# Mutating a nanobody against a bacterial polyketide cyclase

The target is a bacterial polyketide cyclase: MMQVQHVSRYIHRSPSEVQAFAANPANLPQWAAGLAGSEVTRDGERWLATAPFGRVSIRFCADNPFGVMDHDVELEDGTLFHNPMRVVPNGEGSELTFTLFRQADMSDEQFAADRQAVENDLETLKALLEGPAATSES

The starting binder is a nanobody, numbered sequentially along its chain: EVQLVESGGGLVQPGGSLRLSCTASGMISRINLMGWYRQAPGNQRELAATITSAGTTNYADSVKGRFTISRDKNTVYLQMNSLKPEDTAVYYCHLYRFVGLSVADDYWGQGTQVTVSS

Computed backbone of the complex, before any changes:
Amino acid sequence: MMQVQHVSRYIHRSPSEVQAFAANPANLPQWAAGLAGSEVTRDGERWLATAPFGRVSIRFCADNPFGVMDHDVELEDGTLFHNPMRVVPNGEGSELTFTLFRQADMSDEQFAADRQAVENDLETLKALLEGPAATSES
Amino acid sequence: EVQLVESGGGLVQPGGSLRLSCTASGMISRINLMGWYRQAPGNQRELAATITSAGTTNYADSVKGRFTISRDKNTVYLQMNSLKPEDTAVYYCHLYRFVGLSVADDYWGQGTQVTVSS
């Protein structure tokens, strides 16, 4: 059993809008810092990206009405990891959650750094979806 | 908290060889990038070579064909052949940690001196 934290952000957009944007792999470089500057290209049912940590393939779960945005990432050596993500309604907006697991022997400082990295990415996603306030014209 | 422990630096004549090693003590994430940077006096720190957790390598043009990076789990090696006076620098081990598709943090070693005397 691993220690877990559910890292979340409120986004003032409907759950369907959040899901449509965040579960589209082409959008990942806009908010996922590990893919910043990468190109994400479709290859059938998977998406390919070149990241600082190597070439990866990304596969999101099937389209669904439940706000499930889980995706698998496969590295060049076949290593596979799963990123659990969910969006649910919260008032007039949405609550988006990433489930973060603490790896064995990870220090408190490392786990805090992991949490902060996820929080930064979710804040970037929130900003993209909510957009900056419109500048009024005259 | 990761500590990077470097070894293998020293004095060598032009054309000689050295092998640097760096061991990461502590938890490194499943997705990571380890590598070597170098800094000569009066210059900025520059990339020499990197290797991903999956084994993919990258080299600066100035060392390509002469340096070989490799790794065994948490230990990274830099085999430096055909050394030139221009390779004289402090060589720093570096580790990037990633979580999910995010950038978690990074760590630097204290550095090991490589001197190629003419």

However plausible, all structures and binding effects here are computed predictions, not measurements.

## R to N at position 30, A to H at 54, S to R at 102, D to Y at 105

Binder R30 and D105 only graze the target, A54 meets target D77, and S102 touches target A117 and hydrogen-bonds to D121. Is predicted binding enhanced in this candidate?

No, it is diminished. The binder shifts, its R102 pairs with target D114, and its M27 and I31 lose contacts. Those losses may outweigh the new salt bridge.

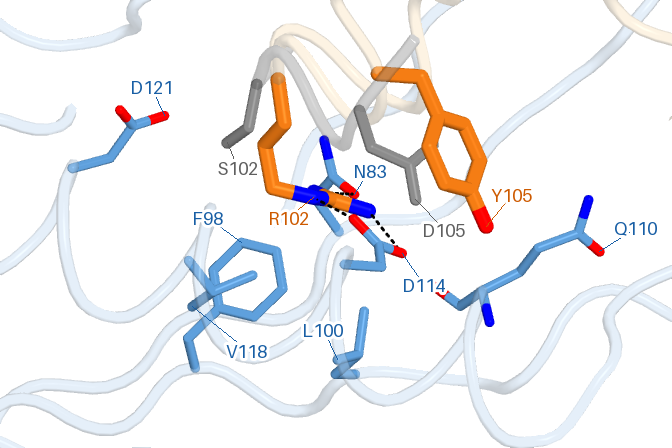
S to R at 102 and D to Y at 105 (old side chains gray, new orange), near target Q110, D114 and D121 (blue). The close-ups each come from a single predicted structure, whose polar contacts are dashed; the description keeps to bonds found in a majority of the models.

## F to R at position 98, G to I at 100

Binder F98 rests on target F53, while G100 skims target F81, N83 and F98. Relative to the reference, the best design so far, is this candidate predicted to be tighter or looser?

Far looser, with no reliable placement. Losing an aromatic pairing may contribute.

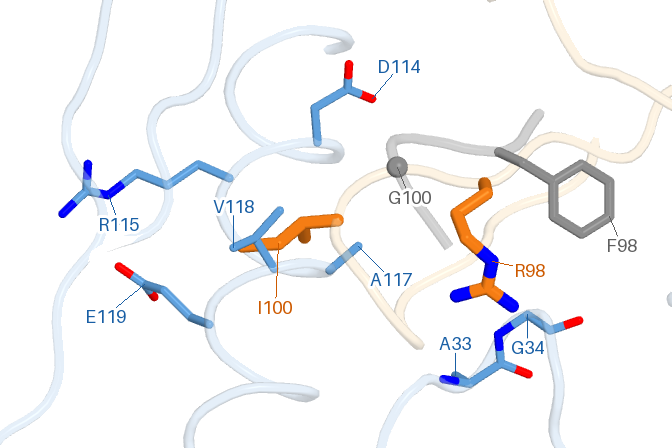
Both mutations, overlaid on the reference pose, near target G34, D114 and V118.

## M to K at position 27

Binder M27 lies against target Q103, D105, M106 and Q110. In what direction, if any, does lysine move predicted binding?

It stays about level, so methionine remains. Binder K27 keeps target D105, M106 and a backbone hydrogen bond to Q110, which may explain the tolerance.

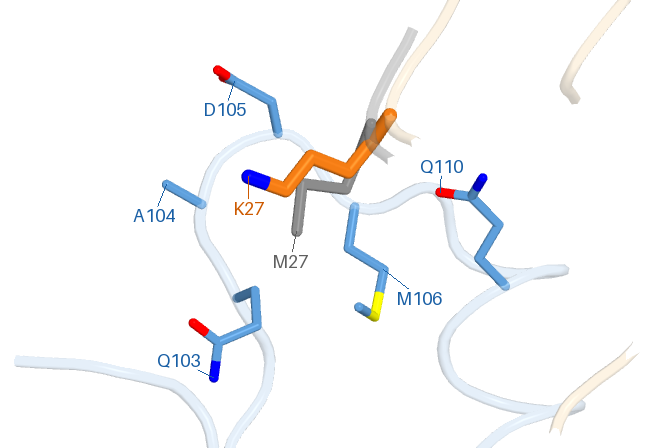
M to K at 27, beside target D105, M106 and Q110.

## S to H at position 53, A to F at 54, L to R at 101, Y to K at 107

Binder L101 nestles among target L28, L35 and V73. Binder A54 meets target D77, while S53 and Y107 make only glancing contact. Is this candidate expected to bind worse?

Yes, far worse, and its placement is uncertain. A charge in leucine's hydrophobic pocket is one likely cause.

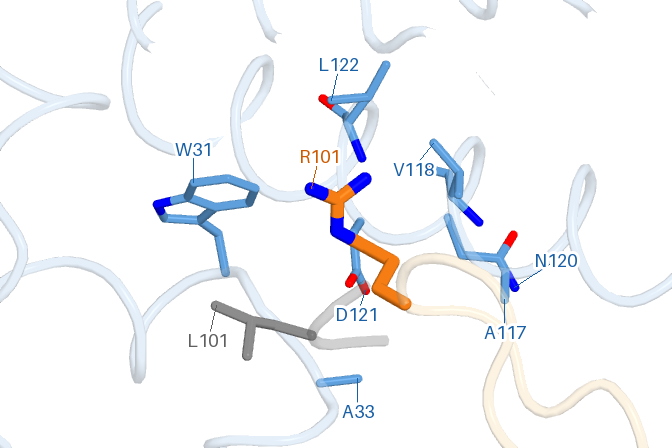
L to R at 101, overlaid on the reference pose, near target W31, V118 and D121.

## R to F at position 97, G to P at 100

Binder R97 forms a salt bridge with target D114 and hydrogen-bonds to the Q110 backbone; binder G100 makes little contact. Do these mutations enhance modelled binding?

No, they diminish it. The binder docks differently, with P100 against target F98, L100, D114 and V118, and F97 just brushing target F53. The lost salt bridge plausibly matters.

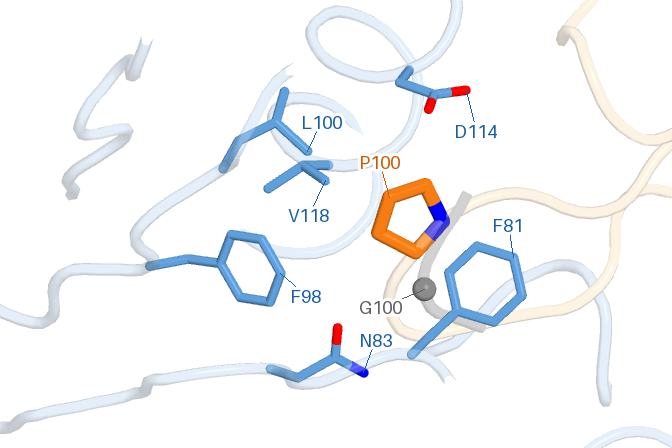
G to P at 100, among target F98, L100, D114 and V118.

## A to M at position 54

Binder A54 sits against target D77. Does methionine make a tighter or looser predicted binder?

Looser, although it keeps D77 and also reaches target L75. The contacts do not explain the drop.

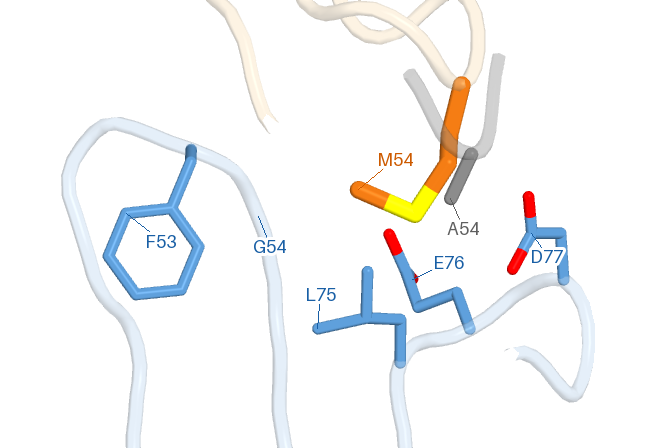
A to M at 54, beside target L75 and D77.

## M to L at position 27, I to M at 31, R to Q at 97, L to M at 101

Binder M27 and R97 hold target Q110, I31 touches target F53 and F81, and L101 occupies its hydrophobic pocket. Which way, if any, does predicted binding move?

Sharply downward, leaving no dependable pose. Disturbing several anchors together may be too much, even with mild substitutions.

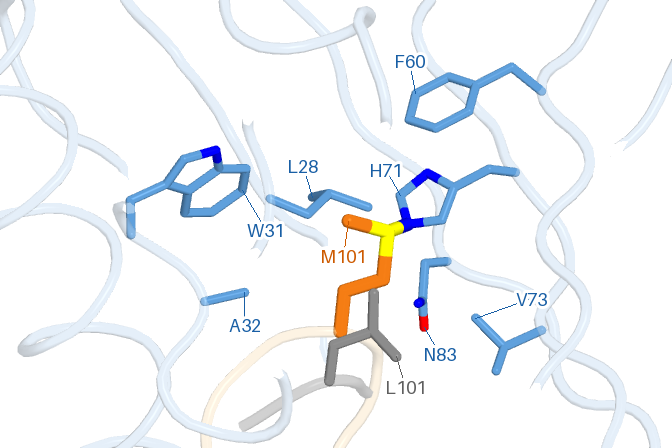
L to M at 101, near target L28, W31 and V73.

## Y to L at position 96

Binder Y96 has no lasting target contact. Is the leucine candidate expected to bind worse?

No, better, and it becomes the reference. Leucine makes no steady contact either, but binder F98 gains target P52, suggesting an indirect effect on loop shape.

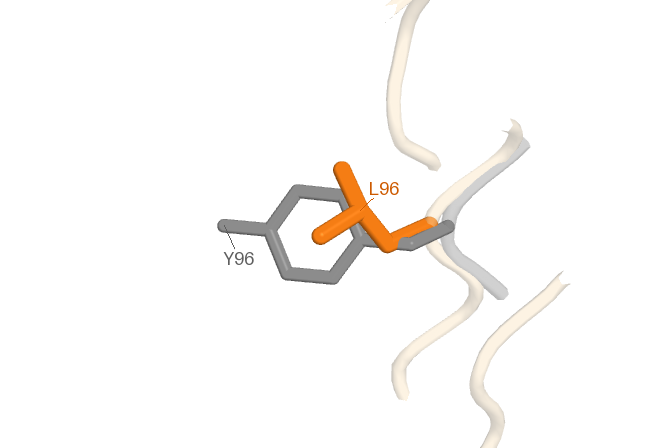
Y to L at 96, with no target residue close enough to draw.

## R to V at position 30, I to L at 31, L to W at 33, V to R at 99

Binder R30 is peripheral, I31 touches target F53, L75 and F81, L33 meets target P52, and V99 meets target D114. Is computed binding enhanced?

No, it is essentially unaltered, and the reference stands. In a shifted pose, binder R99 hydrogen-bonds to target N83 and W33 meets target F53, but binder L31 disengages. Gains and losses may cancel.

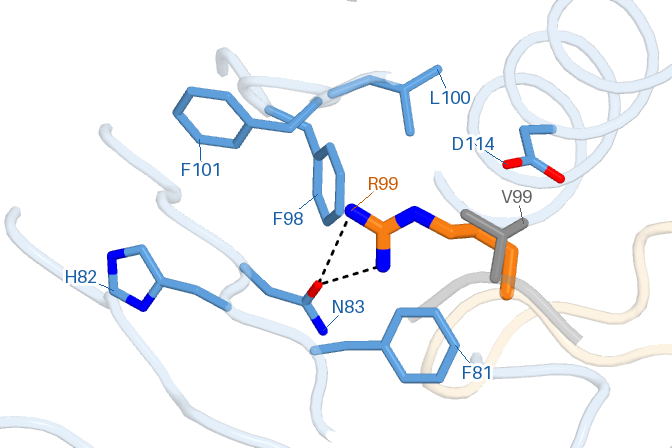
V to R at 99, among target F81, N83 and D114.

## F to I at position 98

Binder F98 covers target P52 and F53. Is the isoleucine candidate predicted to be tighter or looser?

Looser. Isoleucine keeps F53 but loses P52, so a flat ring probably spans this patch better than a branched chain.

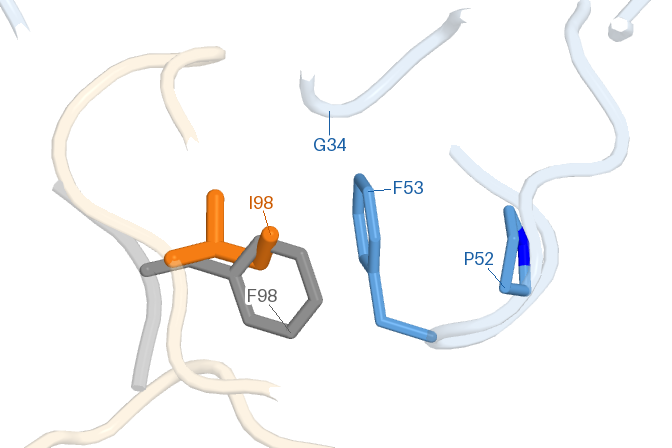
F to I at 98, beside target G34, P52 and F53.

## G to R at position 100

Binder G100 lightly brushes target F81 and N83. In what direction, if any, does arginine move predicted binding?

Steeply downward. Arginine reaches target F81, N83, F98 and L100 and pairs with D114, yet binder I31 loses target F53 and F81. Burying a charge among hydrophobic residues may cost more than the new contacts repay.

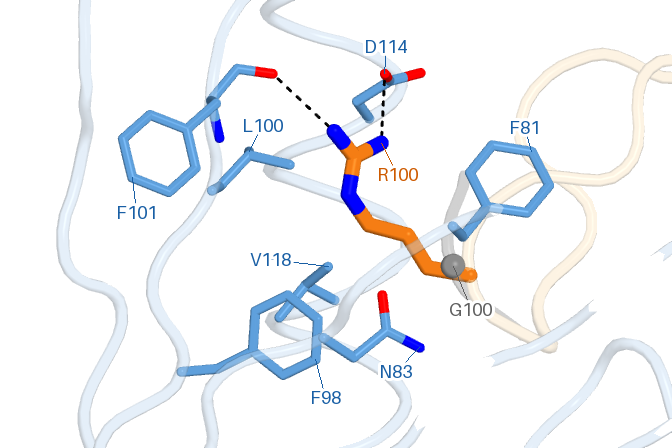
G to R at 100, among target F81, F98 and D114.

## F to Y at position 98, S to I at 102

Binder F98 lies on target P52 and F53, and S102 hydrogen-bonds to target D121. Is this candidate expected to bind worse?

Yes, much worse, without a trustworthy pose. Isoleucine lacks serine's hydroxyl, and tyrosine adds one at a hydrophobic patch; either could be responsible.

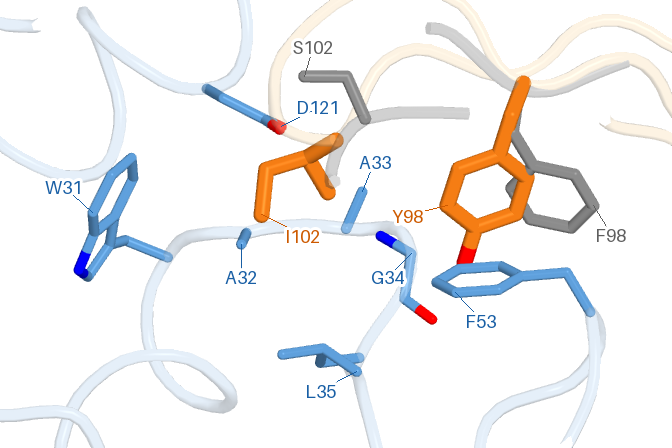
F to Y at 98 and S to I at 102, overlaid on the reference pose, near target F53 and D121.

## I to V at position 31, T to G at 52, T to N at 56, G to Y at 100

Binder I31 and T52 touch target F53, T56 hydrogen-bonds to target E76, and G100 skims target F81 and N83. Is predicted binding enhanced?

Yes, and all four mutations enter the reference. Binder Y100 meets target W31, H71, N83 and F98, hydrogen-bonding to H71. Binder V31 keeps isoleucine's contacts, G52 nearly loses target F53, and N56 meets target G54. An uncharged ring plausibly suits the aromatic cavity, though no mutation is isolated here.

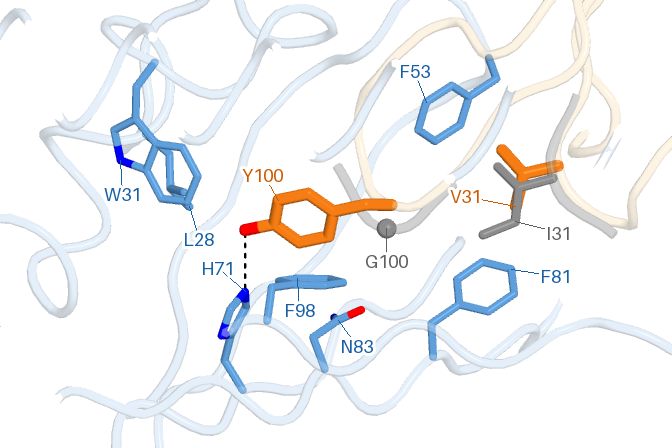
G to Y at 100 and I to V at 31, near target W31, F53, H71 and F81.

## R to Q at position 30, F to L at 98, L to Q at 101, S to A at 102

Binder R30 grazes target T79, F98 meets target F53, L101 touches target A32, L35 and V73, and S102 hydrogen-bonds to target A33 and D121. Is modelled binding tighter or looser?

Much looser, with no clear placement. Making a hydrophobic anchor polar and removing serine's hydroxyl may both hurt.

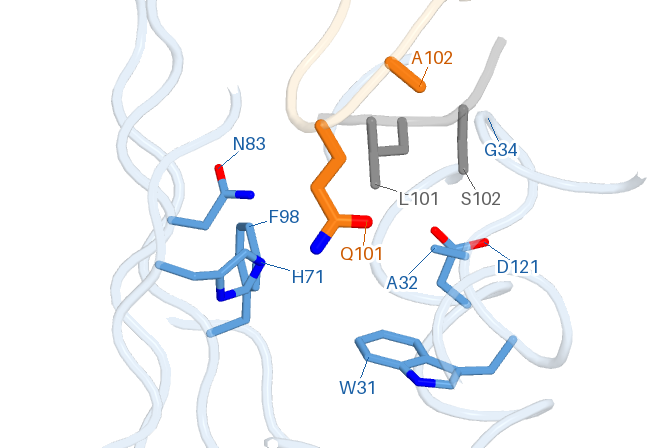
L to Q at 101 and S to A at 102, near target A32, G34 and D121.

## M to L at position 27, L to V at 33, Y to T at 100, D to N at 105

Binder M27 holds the target's Q103 to Q110 stretch, L33 meets target P52, Y100 fills the aromatic cavity, and D105 touches target A113. Which way, if any, does predicted binding go?

Far downward. The pose shifts, binder T100 retains only target F98, and binder V33 and N105 largely disengage. Underfilling the cavity is probably part of the cost.

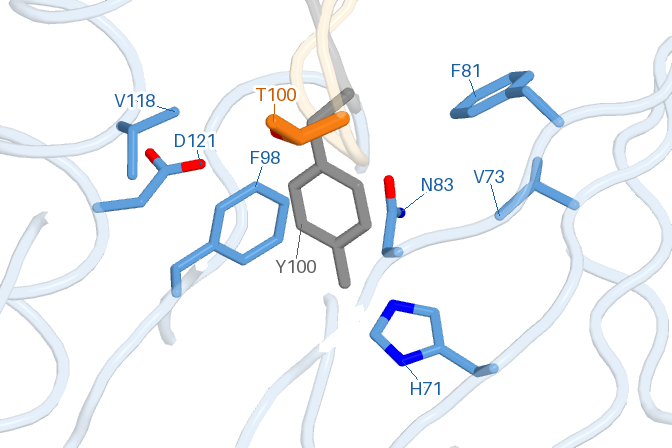
Y to T at 100, near target H71, N83 and F98.

## R to G at position 30, V to I at 31, R to S at 97, F to G at 98

Binder R30 makes slight contact, V31 and F98 share target F53, and R97 pairs with target D114. Is this candidate expected to bind worse?

Yes, far worse, and no convincing pose emerges. Removing both a salt bridge and an aromatic contact is the likely reason.

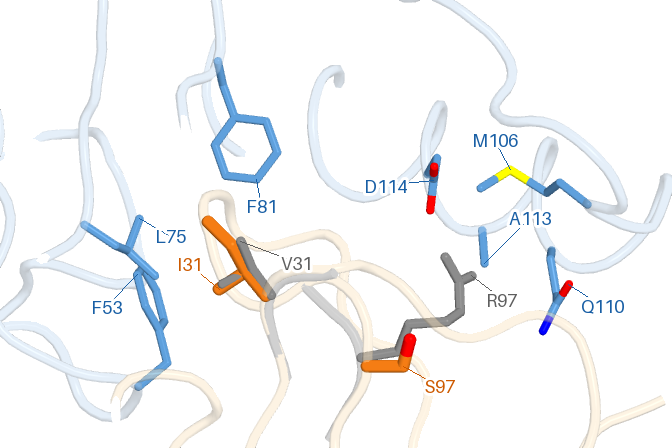
V to I at 31 and R to S at 97, overlaid on the reference pose, near target F53 and D114.

## M to F at position 27, R to N at 30

Binder M27 lies against target Q103, D105, M106 and Q110, while R30 brushes target T79 and F81. Is predicted binding enhanced?

Yes, and both mutations are kept. Binder F27 preserves methionine's contacts and N30 only grazes target T79, so the contacts leave the gain unexplained.

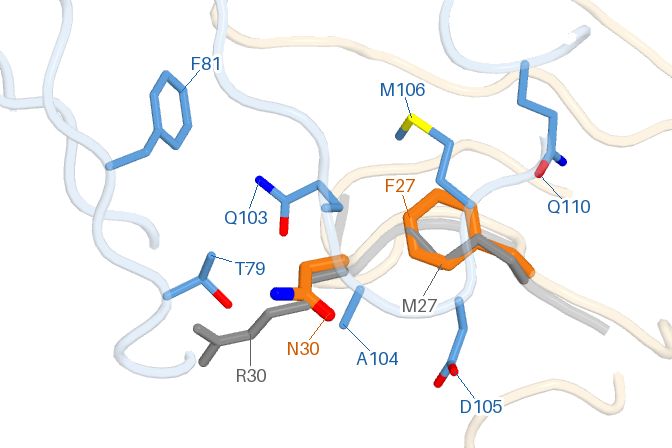
M to F at 27 and R to N at 30, near target T79, M106 and Q110.

## What the target asks of a binder

This last candidate is the best overall, predicted to bind far better than the start: EVQLVESGGGLVQPGGSLRLSCTASGFISNVNLMGWYRQAPGNQRELAATIGSAGNTNYADSVKGRFTISRDKNTVYLQMNSLKPEDTAVYYCHLLRFVYLSVADDYWGQGTQVTVSS

It carries the mutations to F27, N30, V31, G52, N56, L96 and Y100.

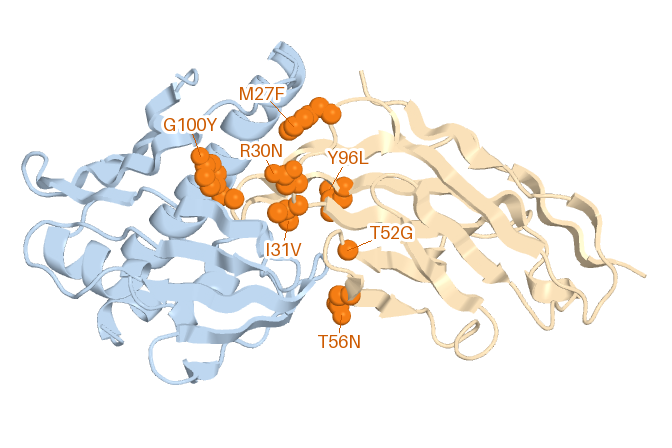
The final complex, with the target pale blue, the binder pale orange and mutated side chains as orange spheres.

The predictions favor an interface built around binder positions 97 to 102. Arginine at 97 pairs with target D114, phenylalanine at 98 covers target F53, leucine at 101 sits among target L28, L35 and V73, and serine at 102 hydrogen-bonds to target D121. Tyrosine at 100 ends up against target F81, F98 and L100, now hydrogen-bonding to the backbone of target T99 and F101. Most of these preferences are inferred from combined mutations.

Elsewhere in the binder, the predictions favor phenylalanine at 27 together with asparagine at 30, a branched hydrophobic residue at 31, alanine over methionine at 54, and leucine over tyrosine at 96. They disfavor arginine at 100, isoleucine at 98, and combinations that replace binder R97, L101 or S102. Extra contacts alone do not ensure tighter predicted binding.